Mutations in a minibinder against a Halobacteroidaceae hydrogenase maturation protease

The surface that the binder covers on this hydrogenase maturation protease from Halobacteroidaceae takes in an exposed strand edge, a neighboring loop of mixed charged and nonpolar residues, and part of a helix. The binder has 72 residues and meets it with three helices and a strand.

Target sequence: MSYRLAVIGLGDIRKQDKGVAIYLIEKLKVMFSEKLDISFINGGADGEDLFETLQSIQAEKVVILDTMRELIQPGELDYLIIKPTESKSLKELLMVTIGIFSDSWGKKLSTALSDKFYDILNKISNIIKDLLN

Starting binder sequence: LEGKTPEQLRRFLLRLYVALGGDEEEGARAIAAMSDDEVRAAVERVKEELEAAIAEALGVPEYSVTFKTYSD

Predicted starting complex, target first:
């Protein structure tokens, strides 16, 4: 295992709020820059890369940050926890879905999501701290 | 999954669909066209598909992959 934790942001910065996970990764890299056992990864927009990433990632725990506009309150975080009990490498996978306001073309967060950005960042930061103990 | 409202199940189904690489807008439209019974059946099927895909990616038996959901 090369890392204790890998944090992967999925998104598309060309589609307004669809870029929020990428922006979060960039801020989290700075916030945790002294922690050498965490990897922060821009995972891009391709959803099918999740399983290839799971095969190639060398971390004890993995967090995937992704977005969804439909059926989730904007700014709300929703969690899916997966604990493979017989894996020798990966102990926990956490998929964090971030509710968003807009996925139209545009290279900035919507004003509404931008106003919530640091609240979301703080929630993710606390999750990372909890996973590291 | 038991005890979830129809709305909670539809949200869960969309998350599973997107996790499997599905297009969110197509998924939302398909789910809106489903009855509550169809959603419940689809949740079980899609959950099994995701469990199998994760198990394959990690090289573990399917029964060793478990899910938990919550909002905070």
């Amino acid at each position: 295992m090369s890392y204790r934790l890998a944090v992967i942001g999925l998104g598309d910065i060309r589609k307004q709020d669809k870029g929020v996970a990428i922006y979060l990764i960039e801020k989290l890299k700075v916030m945790f820059s002294e922690k050498l056992d965490i990897s922060f990864i821009n995972g891009g927009a391709d959803g099918e890369d999740l399983f290839e990433t799971l095969q190639s990632i060398q971390a004890e725990k993995v967090v995937i940050l992704d977005t969804m506009r439909e059926l989730i309150q904007p700014g709300e975080l929703d969690y899916l926890i997966i604990k493979p009990t017989e894996s020798k490498s990966l102990k926990e996978l956490l998929m964090v879905t971030i509710g968003i306001f807009s996925d139209s073309w545009g290279k900035k967060l919507s004003t509404a999501l931008s106003d919530k950005f640091y609240d979301i960042l703080n929630k993710i930061s606390n999750i990372i701290k909890d996973l590291l103990n | 999954l038991e005890g979830k409202t129809p709305e909670q199940l539809r949200r869960f189904l969309l998350r599973l669909y997107v996790a499997l690489g599905g297009d969110e807008e197509e998924g939302a439209r398909a789910i809106a066209a489903m009855s509550d019974d169809e959603v419940r059946a689809a949740v079980e099927r899609v959950k099994e598909e995701l469990e199998a895909a994760i198990a394959e990616a990690l090289g573990v038996p399917e029964y060793s992959v478990t899910f938990k959901t919550y909002s905070d």

All structures and binding outcomes here are computed predictions, with no experimental measurement behind them. Each round mutates the binder and compares the variant with the running best, which at first is the starting design.

Does tyrosine in place of Ser71 improve predicted binding? No, it is about the same. This loop serine only grazes target residues Glu76 to Tyr79, and the tyrosine finds no lasting contact, so the larger ring appears to add little. Serine stays.

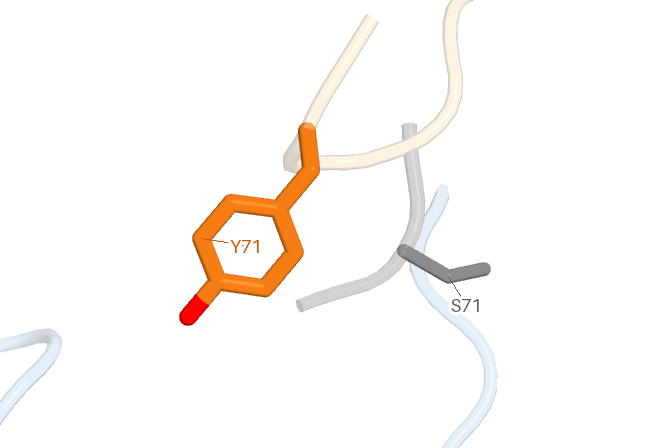
Tyrosine in place of Ser71, with the old side chain gray and the new one orange; target residues, blue in the close-ups, are too distant to appear here. In every panel, a dashed line is a polar contact in that particular model; the text follows the consensus of the predictions, so the two can differ.

What is the verdict on tyrosine in place of Leu14? Strongly detrimental, by prediction. Leu14, in the first helix, nestles against the target's Met68, Glu70 and Leu71, whereas the variant has no reliably modelled binding position. The site probably lacks room for a bulky ring with a polar tip, and leucine is kept.

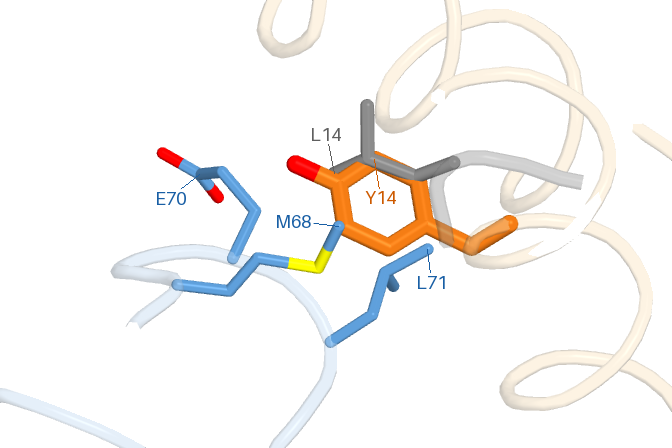
Tyrosine in place of Leu14, beside target Met68, Glu70 and Leu71.

Is asparagine in place of Glu24 expected to increase affinity? No, a large decrease is expected. From the second helix, Glu24 forms a salt bridge with target Lys18, rests on Met68 and Glu70, and hydrogen-bonds to the backbone of Arg69 and Glu70. The variant cannot be placed with confidence and is dropped. A shorter, neutral side chain may be unable to maintain that network.

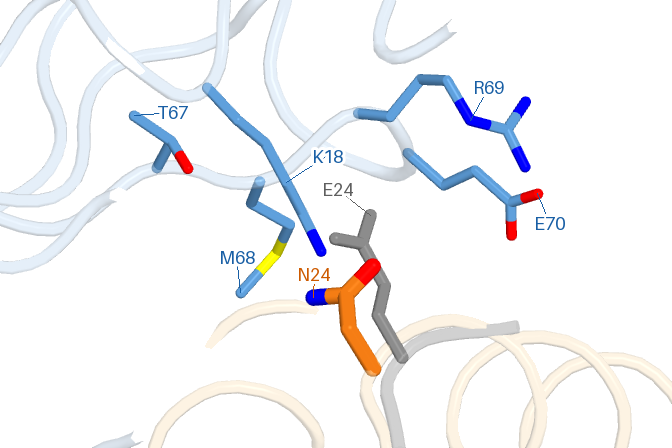
Asparagine in place of Glu24, with target Lys18, Met68, Arg69 and Glu70.

With serine in place of Ile54, does the binder hold the target any differently? Yes, it is predicted to lose much of its hold. Ile54, in the third helix, lies against target Ile82, and with serine no dependable complex emerges. A small polar group probably leaves a gap in this nonpolar contact or unsettles the binder's own packing. Isoleucine stays.

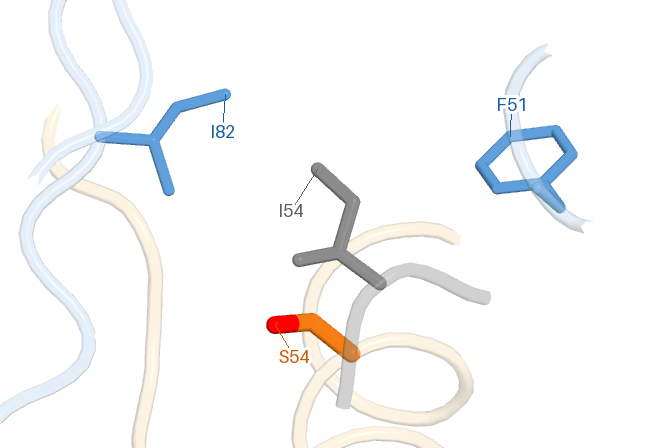
Serine in place of Ile54, overlaid on the earlier complex near target Phe51 and Ile82.

Is a variant with methionine in place of Ala53, valine in place of Leu58 and glutamate in place of Asp72 expected to keep, gain or lose binding? It is likely to keep it. In the third helix, methionine touches target Phe51 as alanine does, while valine gives up leucine's contacts with target Pro84 and Leu90. The binder's last residue lets go of target Tyr79. These contacts seem dispensable, though opposing effects could cancel. None of the mutations is carried forward.

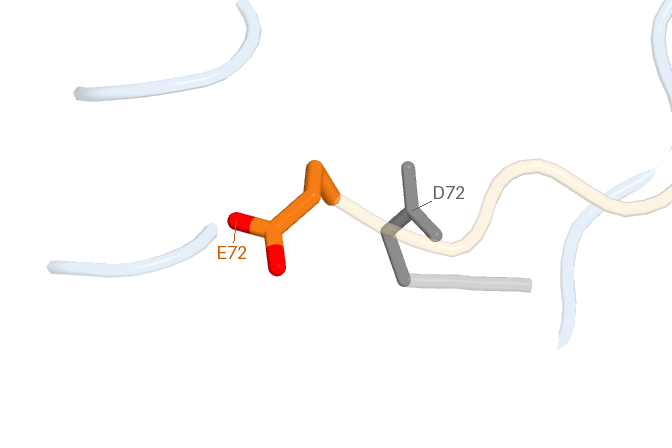
Glutamate in place of Asp72, with no target residue near enough to draw.

Better, worse or a tie for methionine in place of Leu20, arginine in place of Ala57 and phenylalanine in place of Tyr70? A predicted tie. Position 20, in the first helix, loses touch with target Phe51, while position 57, in the third, still meets it. In the binder's tail, phenylalanine stays against target Tyr79 but lacks tyrosine's backbone hydrogen bond to it and its contact with target Ile81. The running best stands.

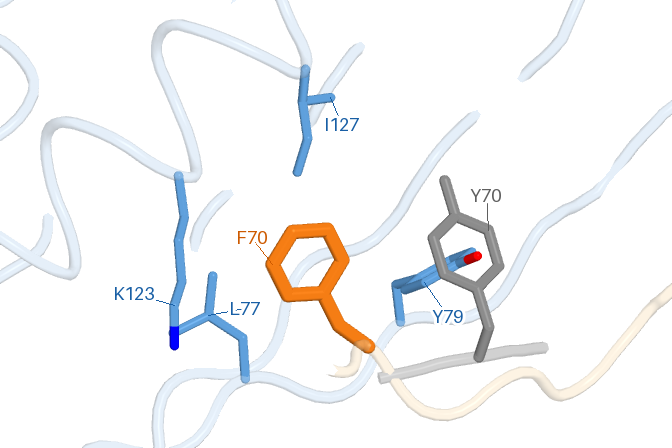
Phenylalanine in place of Tyr70, with target Leu77, Tyr79, Lys123 and Ile127.

Does lysine in place of Glu24 represent an improvement? No, a large regression is predicted, with no trustworthy binding position. Lysine brings positive charge toward target Lys18 and cannot accept hydrogen bonds from the target backbone at Arg69 and Glu70, either of which could explain the loss. Glutamate stays.

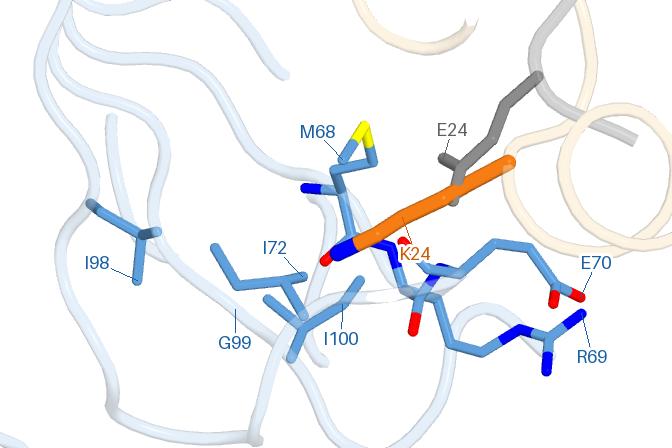
Lysine in place of Glu24, overlaid on the earlier complex near target Met68, Arg69 and Glu70.

What is the verdict on valine in place of Leu58 alone? Neutral, by prediction. The shorter side chain again loses the contacts with target Pro84 and Leu90, which suggests that they contribute little. Leucine is retained.

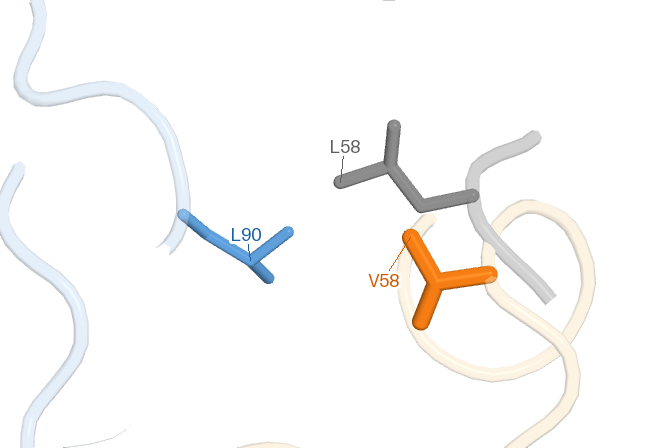
Valine in place of Leu58, beside target Leu90.

Are tyrosine in place of Arg10, valine in place of Ser64 and methionine in place of Lys68 expected to increase affinity? No, a decrease is expected, and the variant is set aside. Arg10, in the first helix, only brushes target Leu71. On the binder's strand, Ser64 and Lys68 pair through their backbones with target Thr85 and Ile81, and Ser64 also touches target Glu86. The variant's placement is uncertain, and since backbone bonds need no particular side chain, the contacts do not clearly explain the loss.

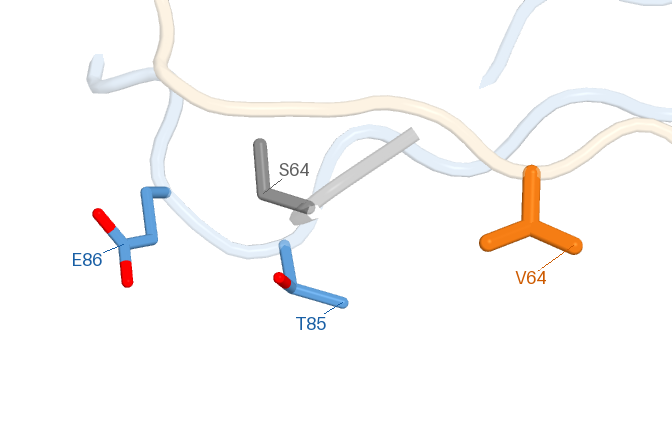
Valine in place of Ser64, overlaid on the earlier complex near target Thr85 and Glu86.

With arginine in place of Leu14, serine in place of Glu24 and glutamate in place of Thr66, does the binder's hold change? Yes, its modelled hold is far weaker, and no convincing complex forms. Leu14 and Glu24 both sit against target Met68 and Glu70, while the strand's Thr66 pairs with the backbone of target Lys83. Disrupting the shared patch is a plausible cause, but the effects cannot be separated. All three are dropped.

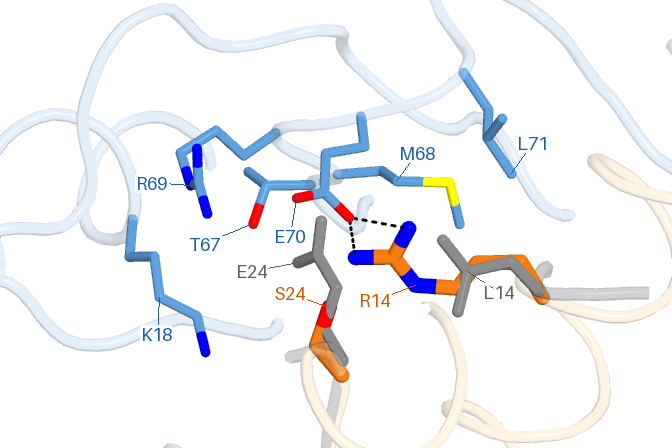
Arginine in place of Leu14 and serine in place of Glu24, with target Lys18, Met68, Glu70 and Leu71.

Should we expect binding to be kept, gained or lost with glutamate in place of Arg10, tyrosine in place of Arg11 and alanine in place of Tyr63? A heavy loss is expected. Arg10 is peripheral, but Arg11 hydrogen-bonds to the backbone of target Leu71 and forms salt bridges with target Glu76 and Asp78. The strand's Tyr63 hydrogen-bonds to target Glu86. Removing positive charge beside an acidic patch may contribute, though the variant gives no reliable structure to check. It is discarded.

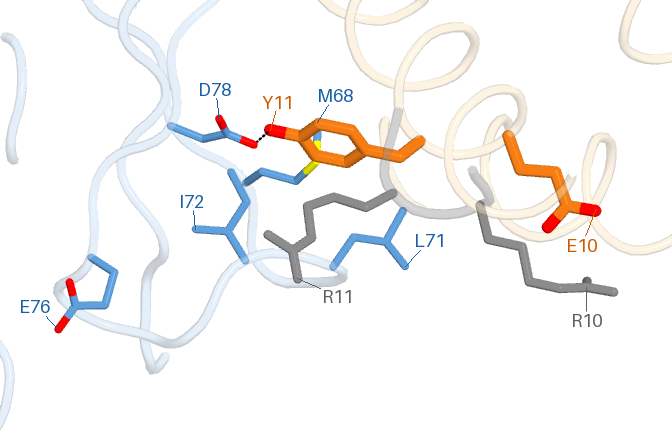
Glutamate in place of Arg10 and tyrosine in place of Arg11, with target Leu71, Glu76 and Asp78.

Is isoleucine in place of Val65 better, worse or a tie? Better, by prediction. Valine at this strand position scarcely reaches target Ile82, whereas isoleucine packs against it and makes a backbone hydrogen bond to target Thr85. The extra carbon probably fills space while preserving the branched shape that suits a strand. Although a few contacts elsewhere lapse, this variant becomes the running best.

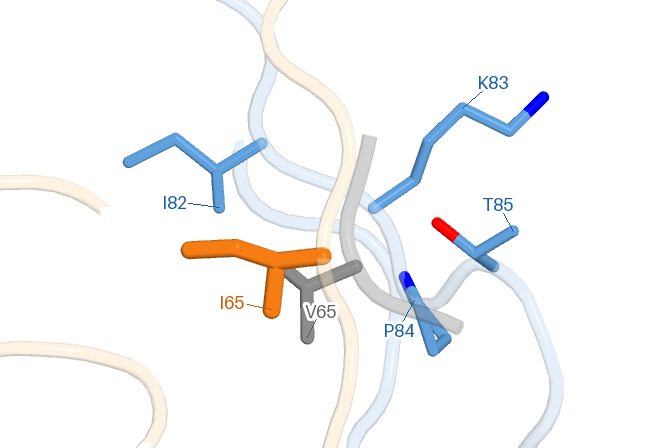
Isoleucine in place of Val65, with target Ile82, Lys83, Pro84 and Thr85.

Do asparagine in place of Ala19, valine in place of Glu24 and aspartate in place of Ile65 improve binding? No, the prediction is a large regression with no settled placement. Ala19, in the first helix, hardly meets target Met95. Valine cannot reproduce Glu24's polar bonds, and aspartate puts a charge where isoleucine meets the nonpolar target Ile82. Either could be costly, and the running best is unchanged.

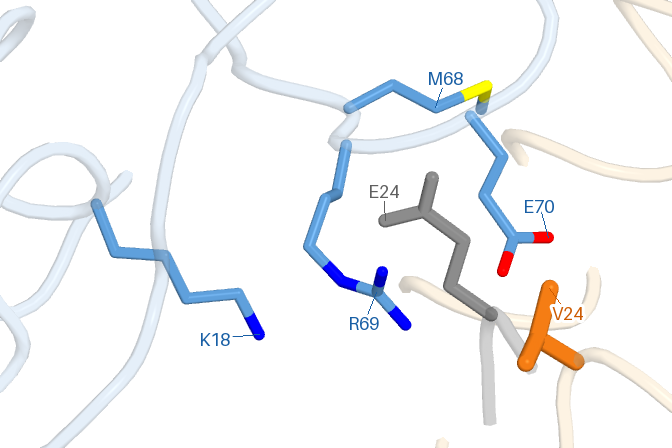
Valine in place of Glu24, with target Lys18, Met68, Arg69 and Glu70.

What is the verdict on aspartate in place of Tyr70? Strongly beneficial, by prediction. Tyrosine lies on target Tyr79 and Ile81. Aspartate instead forms a salt bridge with target Lys123 and a backbone hydrogen bond with target Leu77, and the binder's Arg11 regains its bridge to target Glu76. The new charge pair may anchor the tail in a way that neither tyrosine nor phenylalanine can. This becomes the running best.

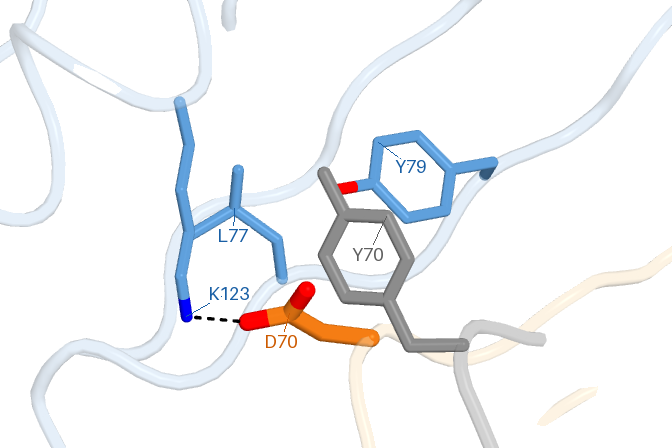
Aspartate in place of Tyr70, with target Leu77, Tyr79 and Lys123.

Is higher affinity expected from lysine in place of Arg11, leucine in place of Arg15 and leucine in place of Glu24? No, a large decrease is expected. Both first-helix arginines bond to target Asp78 and the backbone of target Leu71, and Glu24 still holds the target backbone at Arg69 and Glu70. The variant has no secure position and is dropped. Losing Glu24 might suffice to explain this, so the round says little about either arginine.

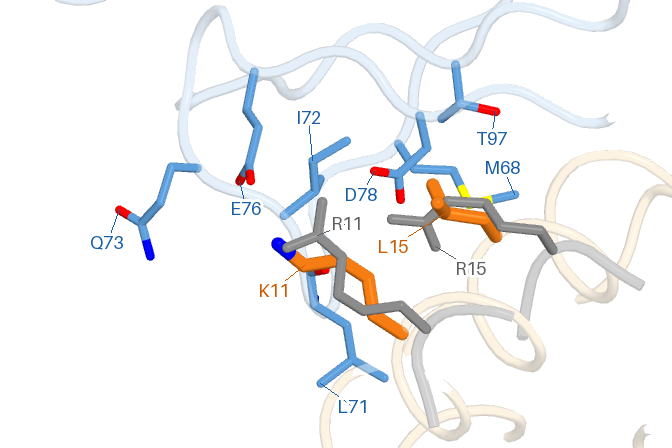
Lysine in place of Arg11 and leucine in place of Arg15, overlaid on the earlier complex near target Leu71, Glu76 and Asp78.

If we put aspartate in place of Tyr63, tryptophan in place of Ile65 and asparagine in place of Phe67, does the binder hold on differently? Yes, it is predicted to hold far less well. In the running best, these strand residues cover target Leu80, Ile82 and their neighbors, while the variant cannot be reliably positioned. Two rings become small polar groups and the middle residue grows much bulkier, which probably spoils the nonpolar fit. None is kept.

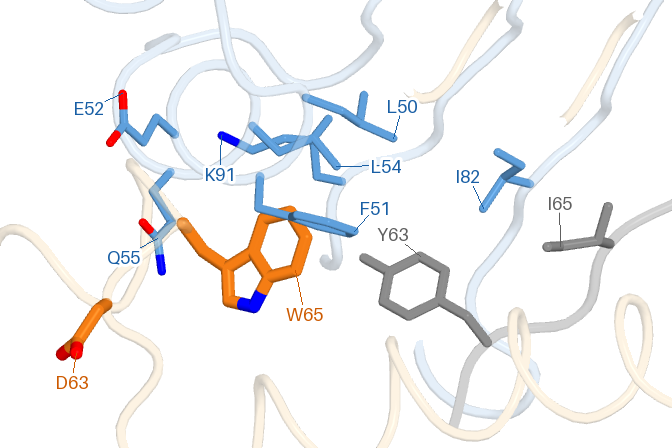
Aspartate in place of Tyr63 and tryptophan in place of Ile65, overlaid on the earlier complex near target Phe51, Leu54, Ile82 and Lys91.

Is the binder expected to keep, gain or lose binding with isoleucine in place of Arg15, alanine in place of Val60 and tyrosine in place of Phe67? It is likely to gain. Isoleucine gives up arginine's salt bridge and hydrogen bond but keeps its packing against target Met68, Ile72, Asp78, Leu80 and Thr97. Tyrosine preserves the ring's contacts and adds a hydrogen bond to target Asp78, while the loop alanine largely withdraws from target Leu90. A mostly nonpolar pocket may suit isoleucine when the acid has another partner, but no single mutation can be credited. All three enter the running best.

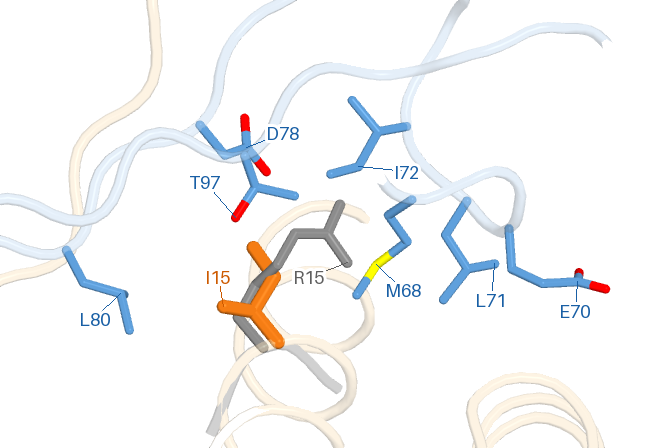
Isoleucine in place of Arg15, with target Met68, Ile72, Asp78, Leu80 and Thr97.

Better, worse or a tie for asparagine in place of Glu24 in this new setting? Far worse, by prediction, again without a dependable complex. Here Glu24 has no salt bridge to target Lys18, so its hydrogen bonds to the target backbone at Arg69 and Glu70 look like the more important feature. Glutamate stays.

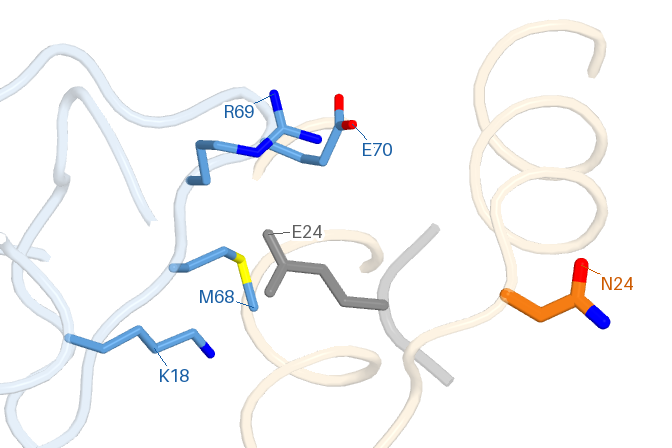
Asparagine in place of Glu24, overlaid on the earlier complex near target Lys18, Met68, Arg69 and Glu70.

Does glutamate in place of Ser64 represent an improvement? No, predicted binding is about the same. Both residues pair with target Lys83 through the backbone, which probably makes the side chain unimportant here. Serine is retained.

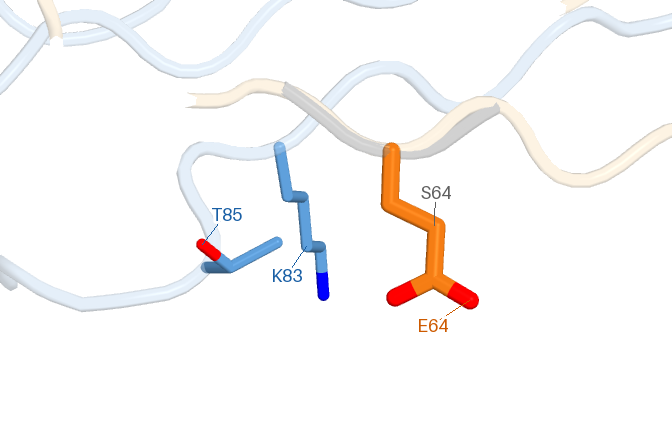
Glutamate in place of Ser64, with target Lys83 and Thr85.

The best design overall carries Ile15, Ala60, Ile65, Tyr67 and Asp70. It ranks far above the start in predicted binding, and its interface is modelled with confidence.

Its sequence: LEGKTPEQLRRFLLILYVALGGDEEEGARAIAAMSDDEVRAAVERVKEELEAAIAEALGAPEYSITYKTDSD

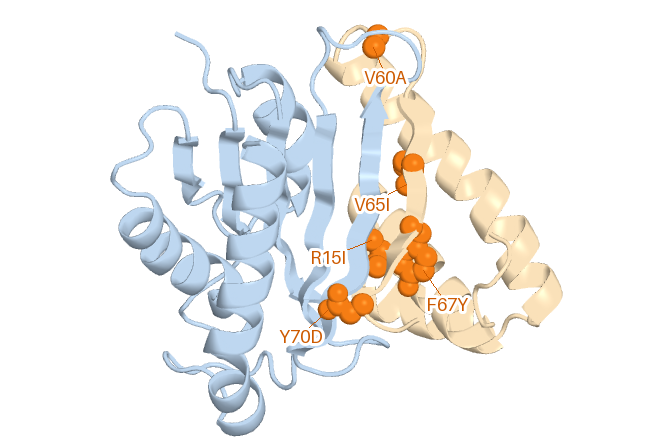
The whole final complex, with the target pale blue, the binder pale orange and the side chains that differ from the start as orange spheres.

Against this target, the predictions favor a binder that grips the stretch from Met68 to Ile72 and pairs with the adjoining strand. At that stretch they favor glutamate at binder position 24 to bond with the backbone, and leucine at position 14. Every variant that replaces either fares far worse. Nearby, the best design offers Ile15 to the mostly nonpolar pocket and Arg11 and Tyr67 to target Asp78, although none of these is tested alone.

Along the target's strand, the predictions favor isoleucine at binder positions 54 and 65 against target Ile82, and aspartate at position 70 within reach of target Lys123. The backbone pairing can slide: binder Thr66 meets target Lys83 at the start and Ile81 in the best design. Binder positions 58, 64 and 71 tolerate the single mutations tried there. What the predictions disfavor is shortening Glu24 or reversing its charge, crowding position 14, and putting small polar or charged side chains on the nonpolar face around target Leu80 and Ile82.